Side-chain swaps in a minibinder against a radical SAM core domain-containing protein

The site on this radical SAM core domain-containing protein, from Planctomycetaceae bacterium TMED240, posed a mixed chemical problem. An exposed strand edge offered backbone hydrogen bonds, while the neighboring helices and loops set hydrophobic side chains among charged ones. A 69-residue minibinder had to accommodate both. All structures and binding outcomes described here came from computational prediction, not from measurement.

Target sequence: MYQGLNATLQGKRRLNIDSSSRCNLLCPGCYRTRTVSAEDRPWQIMDMPMEYFQALVRPENRLDVLTYNLTLSDPIYSGVLLDQLEYISSQDNPPRIFISTNGSGRNEQYWRRLAELLKSNDVVEFAIDGLEDTNHIYRVNAKWDSIVNGMKWLKKYGKCNVGWRFIVFEHNYHQVDEAREQAKLLQLDGFHAILGDNRTPVSMQLKSVSFDDISKV

Starting binder sequence: MTEIVDRLGDLLEEAARRSDDPERAREVARRFRRALREAASEAGGQEIHLGPESLILYNALRSGRLDPR

Modelled complex:
Amino acid sequence: MYQGLNATLQGKRRLNIDSSSRCNLLCPGCYRTRTVSAEDRPWQIMDMPMEYFQALVRPENRLDVLTYNLTLSDPIYSGVLLDQLEYISSQDNPPRIFISTNGSGRNEQYWRRLAELLKSNDVVEFAIDGLEDTNHIYRVNAKWDSIVNGMKWLKKYGKCNVGWRFIVFEHNYHQVDEAREQAKLLQLDGFHAILGDNRTPVSMQLKSVSFDDISKV
Amino acid sequence: MTEIVDRLGDLLEEAARRSDDPERAREVARRFRRALREAASEAGGQEIHLGPESLILYNALRSGRLDPR
Repeated sequence: MYQGLNATLQGKRRLNIDSSSRCNLLCPGCYRTRTVSAEDRPWQIMDMPMEYFQALVRPENRLDVLTYNLTLSDPIYSGVLLDQLEYISSQDNPPRIFISTNGSGRNEQYWRRLAELLKSNDVVEFAIDGLEDTNHIYRVNAKWDSIVNGMKWLKKYGKCNVGWRFIVFEHNYHQVDEAREQAKLLQLDGFHAILGDNRTPVSMQLKSVSFDDISKV
Repeated sequence: MTEIVDRLGDLLEEAARRSDDPERAREVARRFRRALREAASEAGGQEIHLGPESLILYNALRSGRLDPR
């Protein structure tokens, strides 16, 4: 099981949440996409109430890390993310914030406010699986210009770390080096490639090269 | 992390008091609290993951409808 920050988070009090059920994409390997299309279990659209959130993250709970997952929702499509971050930012010793997002949406005013609410040790990691011509193949409905603008606005207005996570598929493996170079040109704080898991459609799974040969760079 | 589970459980039980069937709603809330405690204990008590299903349950208890989907 992959957890990302495992070694640096040992012994840390960590809460991982989906703060809403909203997302704007239909990635074929995503659990949410399969769930929202199920005829026998309709998906409810909702945001986390603030009293529920506050019970989770009160200063007395002494959380070290709060992670907004990109598993059943996208945090930037929550109707309450900014309110939640305002509550966190008002605390004397707030948890470190980790946000995963597809980045496809919201305007400059939203991204600026998000940037203002995040600390220098916080992270926003963009899930971008290709370049302009390929990202939307897996991230169905993604808008490239929106994603690039979101990253630029976070770097322009904020202090947080901005990263790029790239899931490697058969249709995009040839672009990893170029994507890494674009991350450098955008002055991002990190870039890393990972292999798609067993929920990836068979037709998209990497076949032509070894992932180890790609990830060495 | 036990304190977080307890506070969430308290919120769910408070919501259950407003239900049209408060005894059944309270039973559902207590089962949810137990499941979270067991999950946190199995993870060594340091990490909890909350997906939208917990929000759906909380909203059902708050609205008085106990037939979550």

In the starting model, binder residues 46 to 50 ran alongside target Arg14 to Asp18. The binder's first helix lay against target Tyr52, Ala55 and Leu56, and its third helix reached from target Trp43 to Tyr52. Every swap was in the binder, and each variant was compared with the baseline, the best design up to that point.

E53I was computed to be unfavorable. Binder Glu53 had only grazed target Tyr31 and Leu72, and the variant could not be placed reliably on the target. Such marginal contacts did not explain the loss.

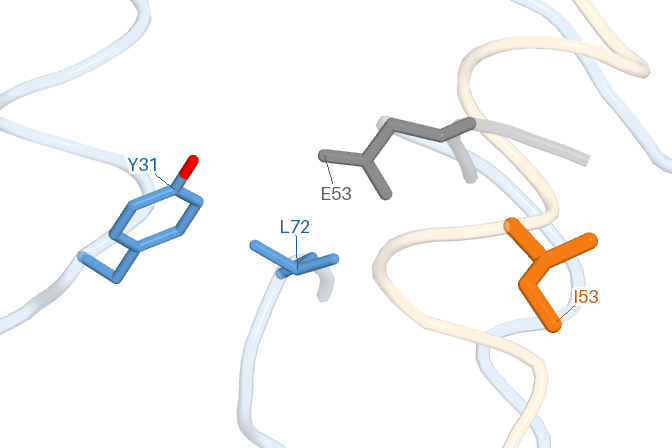
E53I, overlaid on the earlier pose near target Tyr31 and Leu72, with the old side chain gray, the new one orange and target residues blue. In every panel, a dashed line is a polar contact in that particular model; only those that persist from model to model count as bonds in the text.

The strand variant E47F+H49L was computed to be unfavorable and gave no dependable binding geometry. Binder Glu47 had formed a salt bridge with target Arg14 and a hydrogen bond with Asn16, while binder His49 had hydrogen-bonded to target Asn69. Hydrophobic side chains could supply none of these bonds, a plausible cost, although the two swaps were not separated.

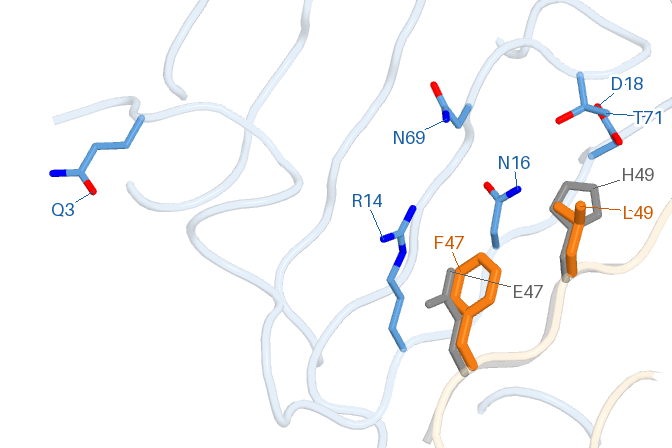
E47F+H49L with target Arg14, Asn16, Asp18 and Asn69.

I4V+I56M was computed to be favorable and became the baseline. In the first helix, the smaller Val4 kept contact with target Leu56 and Asn61 but no longer reached Leu63. In the third, the longer, flexible Met56 added target Trp43 to the Gln44 and Met46 contacts of isoleucine. Binder Leu11 also came against target Glu51. Sulfur often sits well beside an aromatic ring, but neither swap could be credited alone.

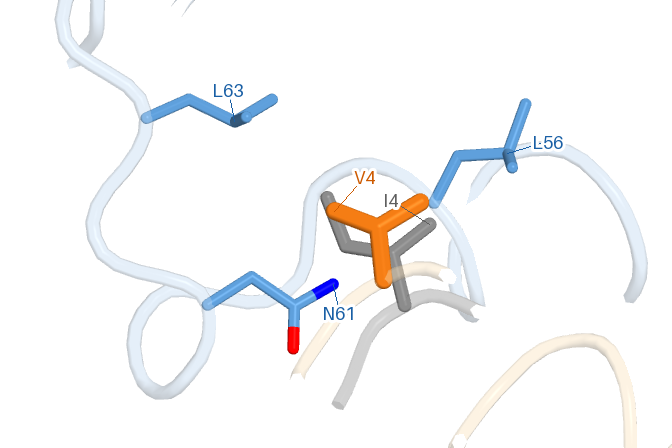
I4V with target Leu56, Asn61 and Leu63.

For R7W+E47V+G51I+R62Q, the computed outcome was strongly unfavorable, and the binder's placement became uncertain. The swaps removed the charges behind two salt bridges, binder Glu47 to target Arg14 and binder Arg62 to target Glu51. They also put a large ring beside target Ala55 and a branched side chain at a loop glycine near target Asp18. Any of these could have contributed.

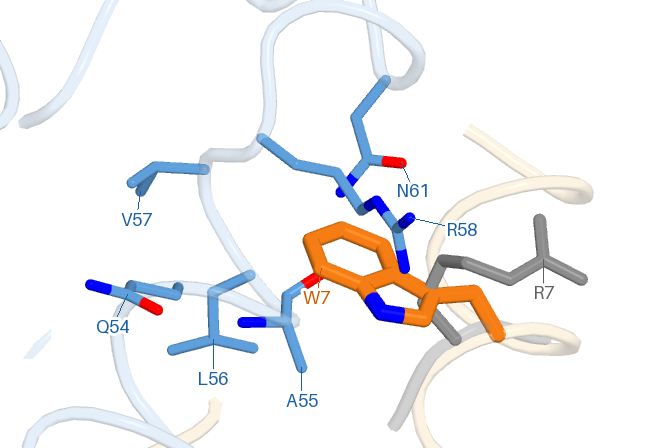
R7W, overlaid on the earlier pose near target Ala55, Arg58 and Asn61.

L8W alone was computed to be strongly unfavorable. Binder Leu8 had rested against target Tyr52 and Leu56, and no reliable complex emerged with tryptophan. The indole was probably too bulky or wrongly shaped for this hydrophobic patch.

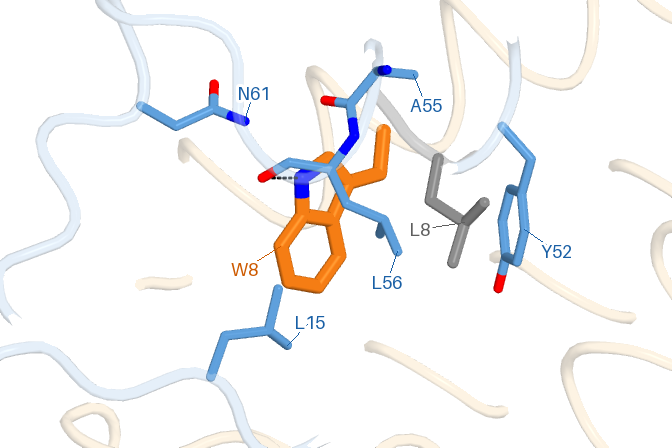
L8W with target Leu15, Tyr52, Ala55 and Leu56.

E3L+L11G, also in the first helix, was computed to be strongly unfavorable and left the binding mode unresolved. Binder Glu3 had paired with target Arg13 and Arg62, and binder Leu11 had covered target Glu51 and Tyr52. Glycine would remove that cover and tends to destabilize helices, though its effect could not be separated from the loss of charge.

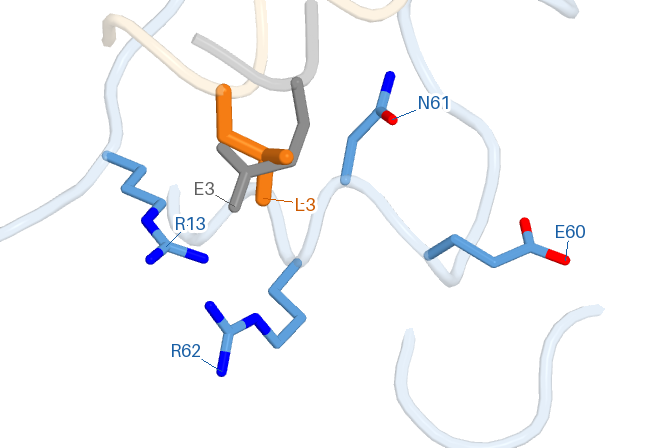
E3L with target Arg13, Glu60, Asn61 and Arg62.

The single swap R7N was computed to be favorable and was carried forward. Binder Arg7 had touched target Ala55 and Arg58, bringing two positive charges close together. Asn7 kept the Ala55 contact and hydrogen-bonded to target Asn61. The gain probably came from exchanging repulsion for a short polar interaction.

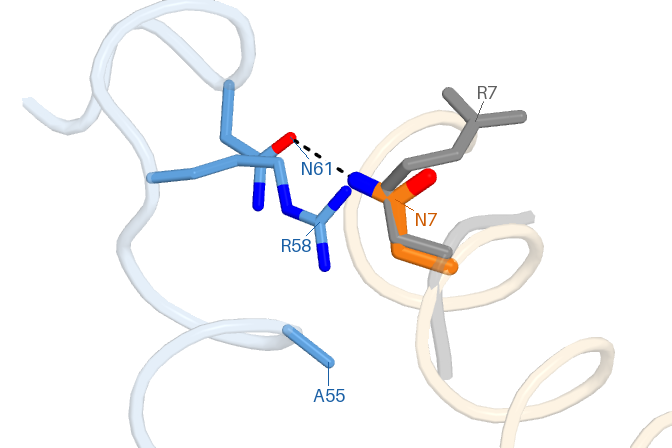
R7N with target Ala55, Arg58 and Asn61.

M1D+N7R was computed to be strongly unfavorable, with no trustworthy placement. It restored the arginine near target Arg58 and replaced binder Met1, which had nestled against target Arg13, Leu15 and Leu63. The loss exceeded the earlier gain from R7N, suggesting that a carboxylate beside those leucines carried its own cost.

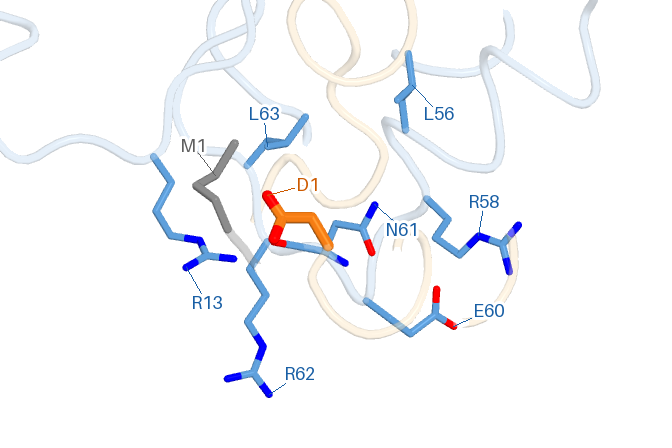
M1D, overlaid on the earlier pose near target Arg13, Arg62 and Leu63.

At the start of the third helix, P52V was computed to be favorable and entered the baseline. Binder Val52 preserved the proline's contacts with target Asp18, Ser21, Trp43 and Leu72 and added a backbone hydrogen bond to Asp18. Proline lacks an amide hydrogen, so valine probably helped by supplying that donor while occupying a similar space.

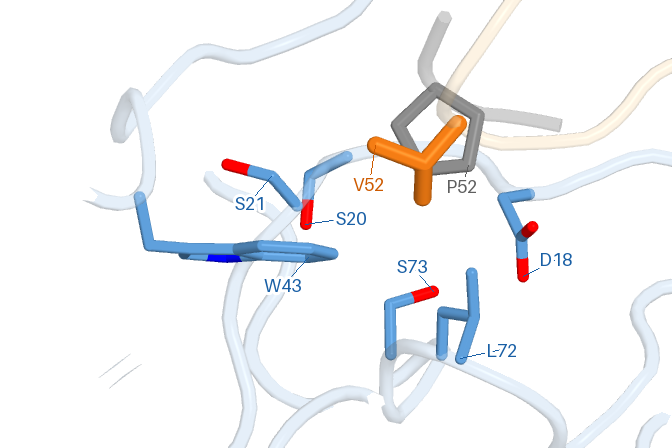
P52V with target Asp18, Ser21, Trp43 and Leu72.

E3Q was computed to be neutral, and the baseline kept glutamate. Binder Gln3 still lay against target Asn61 but lost the salt bridge to Arg13. That ion pair apparently contributed little, as is common where charges remain exposed to water.

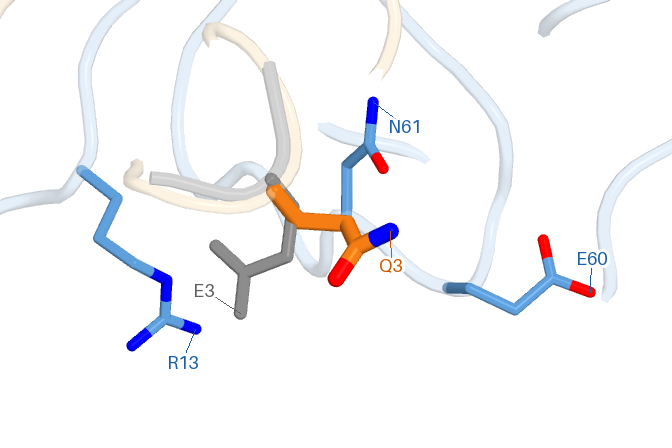
E3Q with target Arg13, Glu60 and Asn61.

L8F+G45D+Q46L+S54A was computed to be favorable, and all four swaps were retained. Binder Phe8 contacted target Tyr52 and Leu56, as leucine had, apparently fitting where tryptophan had not. Binder Leu46 kept the backbone pairing with target Arg14 and added contact with Gly11, whereas Asp45, like the glycine before it, had no persistent partner. Binder Ala54 gave up the serine's hydrogen bond to target Tyr52.

Nearby, the backbones of binder Leu55 and Ile48 gained hydrogen bonds to target Tyr52 and Asn16, respectively. Binder Val4 lost target Leu56, binder Leu50 lost target Leu15, and binder Asn7 lost a bond to the backbone of target Ala55. The net gain could not be assigned to one swap.

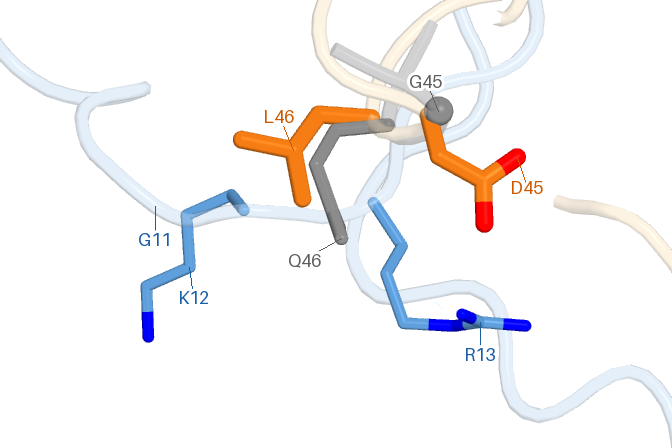
Q46L and G45D with target Gly11, Lys12 and Arg13.

L55H was computed to be strongly unfavorable. Binder Leu55 had sat among target Ser20, Met46, Met48 and Tyr52. Histidine still touched both methionines and the tyrosine, and it hydrogen-bonded to Tyr52 and the Asp18 backbone. Although binder Tyr58 gained contact with target Glu51, binder Glu47 and Ile48 each lost a bond to target Asn16, and binder Met1 lost target Leu15. The new bonds probably could not repay burying a polar ring and disturbing the strand.

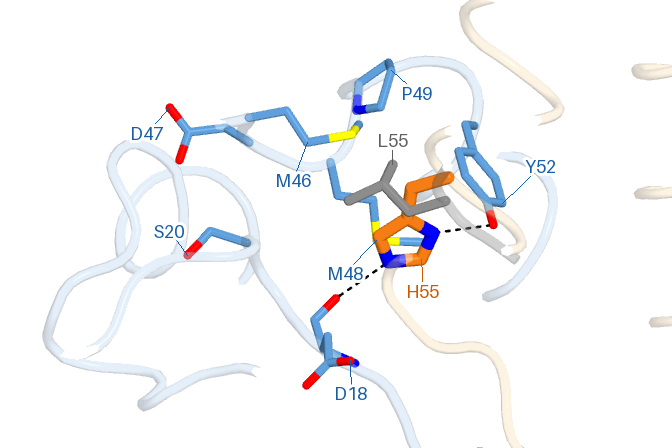
L55H with target Asp18, Ser20, Met46, Met48 and Tyr52.

At the same position, L55Q was computed to be strongly unfavorable and yielded no reliable arrangement. Glutamine is more flexible than histidine, so the shared outcome pointed to polarity as the likely problem in this methionine-lined pocket.

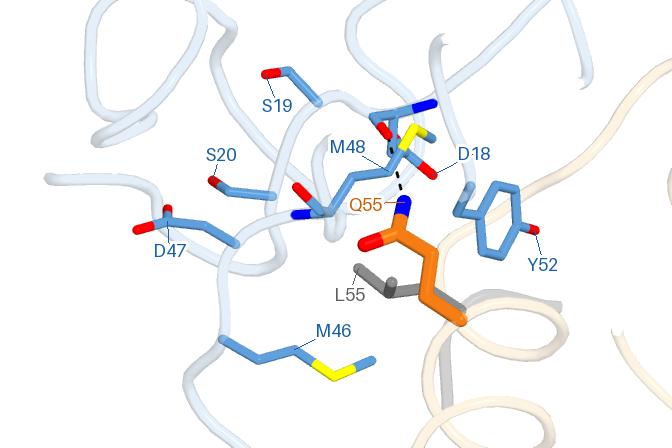
L55Q with target Ser20, Met46, Met48 and Tyr52.

I48V was computed to be neutral and was not adopted. Binder Val48 maintained the backbone pairing with target Arg14 and Asn16 and the contact with Leu15. An additional bond to Asn16 disappeared, while the backbone of binder Arg69 gained one to target Arg41. Either β-branched residue seemed to suit the strand.

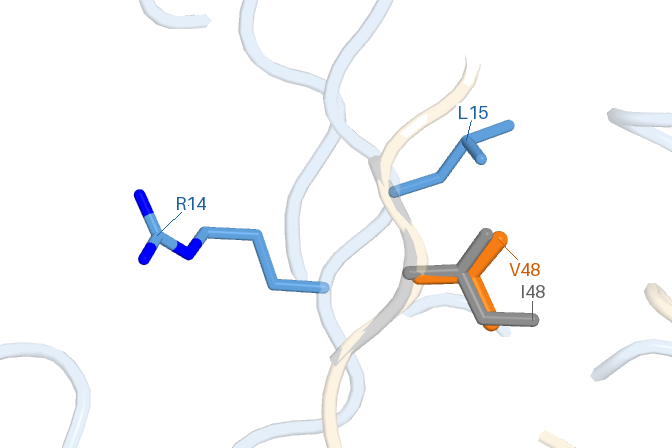
I48V with target Arg14 and Leu15.

For H49S, the computed outcome was essentially unchanged, so histidine stayed. Binder Ser49 still hydrogen-bonded to target Asn16, although the ring's close contact and the additional Ile48 bond to that residue were lost. A small polar group appeared sufficient.

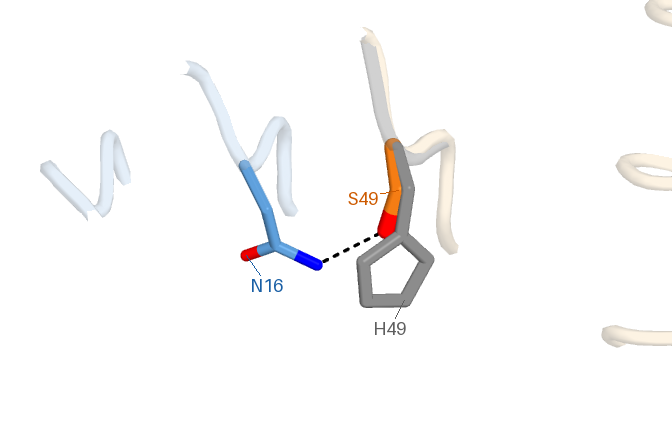
H49S with target Asn16.

E3H+V4A+E47Q+L50F was computed to be strongly unfavorable, leaving the complex poorly defined. It removed the binder acids paired with target Arg13 and Arg14, shortened binder Val4 beside target Asn61, and enlarged binder Leu50, which had touched target Leu56 and paired with the Asn16 backbone. Crowding next to the strand was one possible cause among several.

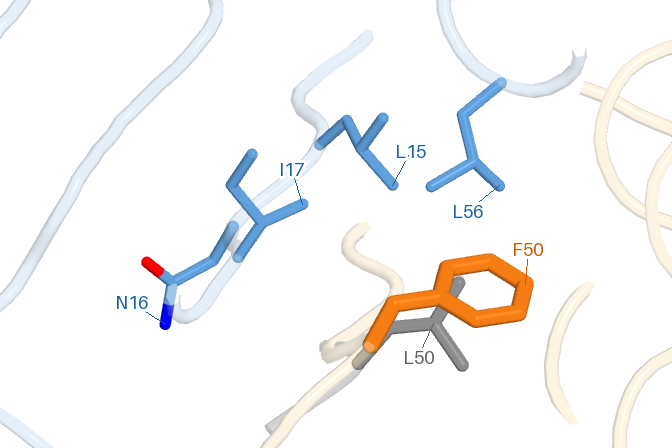
L50F with target Leu15, Asn16, Ile17 and Leu56.

F8G+E47M+L50F+V52A was likewise computed to be strongly unfavorable, without a credible binding geometry. Besides enlarging binder Leu50 and removing the Glu47 charge, it stripped the ring from target Tyr52 and Leu56 and trimmed the valine beside target Trp43. Alanine could still donate a backbone hydrogen bond, but the combined changes obscured its individual effect.

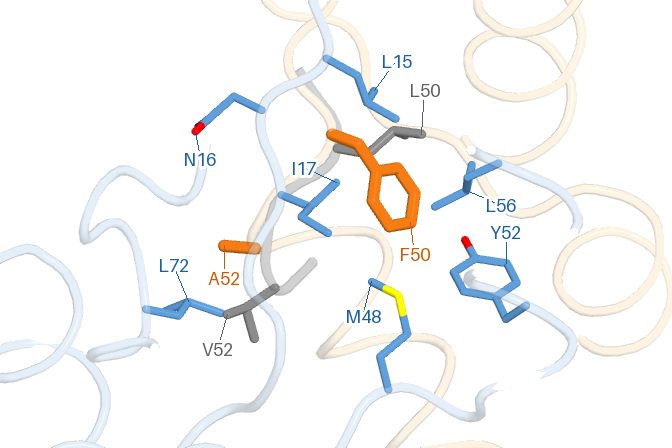
L50F and V52A with target Leu15, Asn16, Tyr52, Leu56 and Leu72.

The computed result for E3D+L11F+I48P+E53I was strongly unfavorable, and no reliable placement was found. Proline at binder position 48 removed an amide hydrogen from the paired strand, a likely liability. However, the variant also shortened the acid facing target Arg13, enlarged binder Leu11 beside target Tyr52 and included E53I, which had been unfavorable alone.

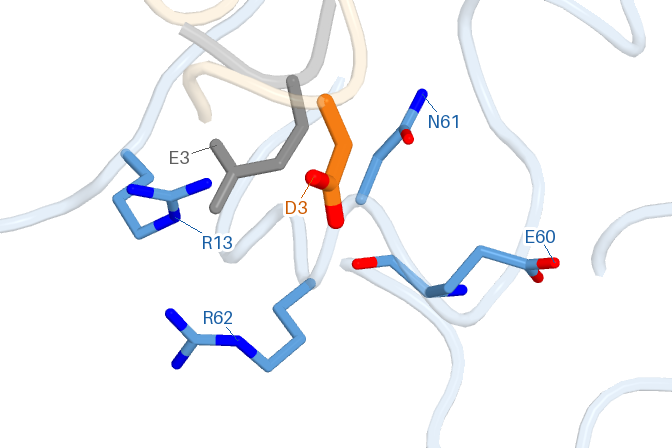
E3D, overlaid on the earlier pose near target Arg13, Asn61 and Arg62.

The best design overall carried I4V+R7N+L8F+G45D+Q46L+P52V+S54A+I56M. It was computed to be far more favorable than the starting binder, and its interface was predicted with confidence.

Final binder sequence: MTEVVDNFGDLLEEAARRSDDPERAREVARRFRRALREAASEAGDLEIHLGVEALMLYNALRSGRLDPR

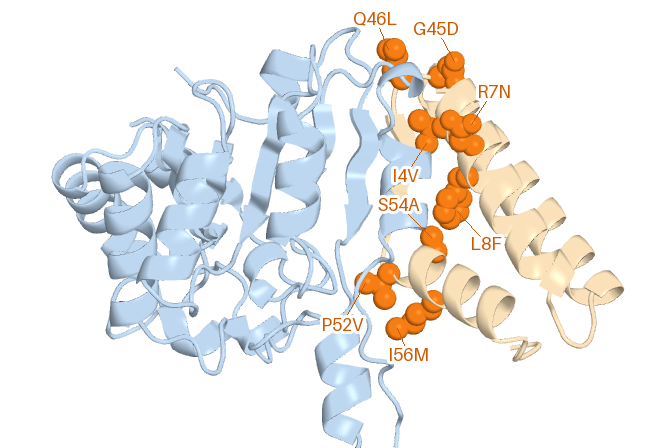
The final complex, with the target pale blue, the binder pale orange and side chains that differ from the start shown as orange spheres.

Overall, the predictions favored a binder strand at positions 46 to 50 paired with target Arg14 and Asn16, with a β-branched residue at 48 and a polar one at 49. Every variant that replaced binder Glu47 or Leu50 was computed to be unfavorable, though always alongside other swaps. In the first helix, the predictions favored a short, neutral hydrogen-bonding residue at 7 and leucine or phenylalanine at 8, supported by Met1 and Leu11, while the charge at 3 was dispensable. In the third helix, they favored a compact hydrophobic residue with a free backbone amide at 52 and leucine at 55, with Met56 against target Trp43 and binder Tyr58 and Arg62 engaging target Glu51. They argued against arginine at 7, tryptophan at 8, isoleucine at 53 and polar side chains at 55, and less directly against glycine in the first helix or proline in the strand.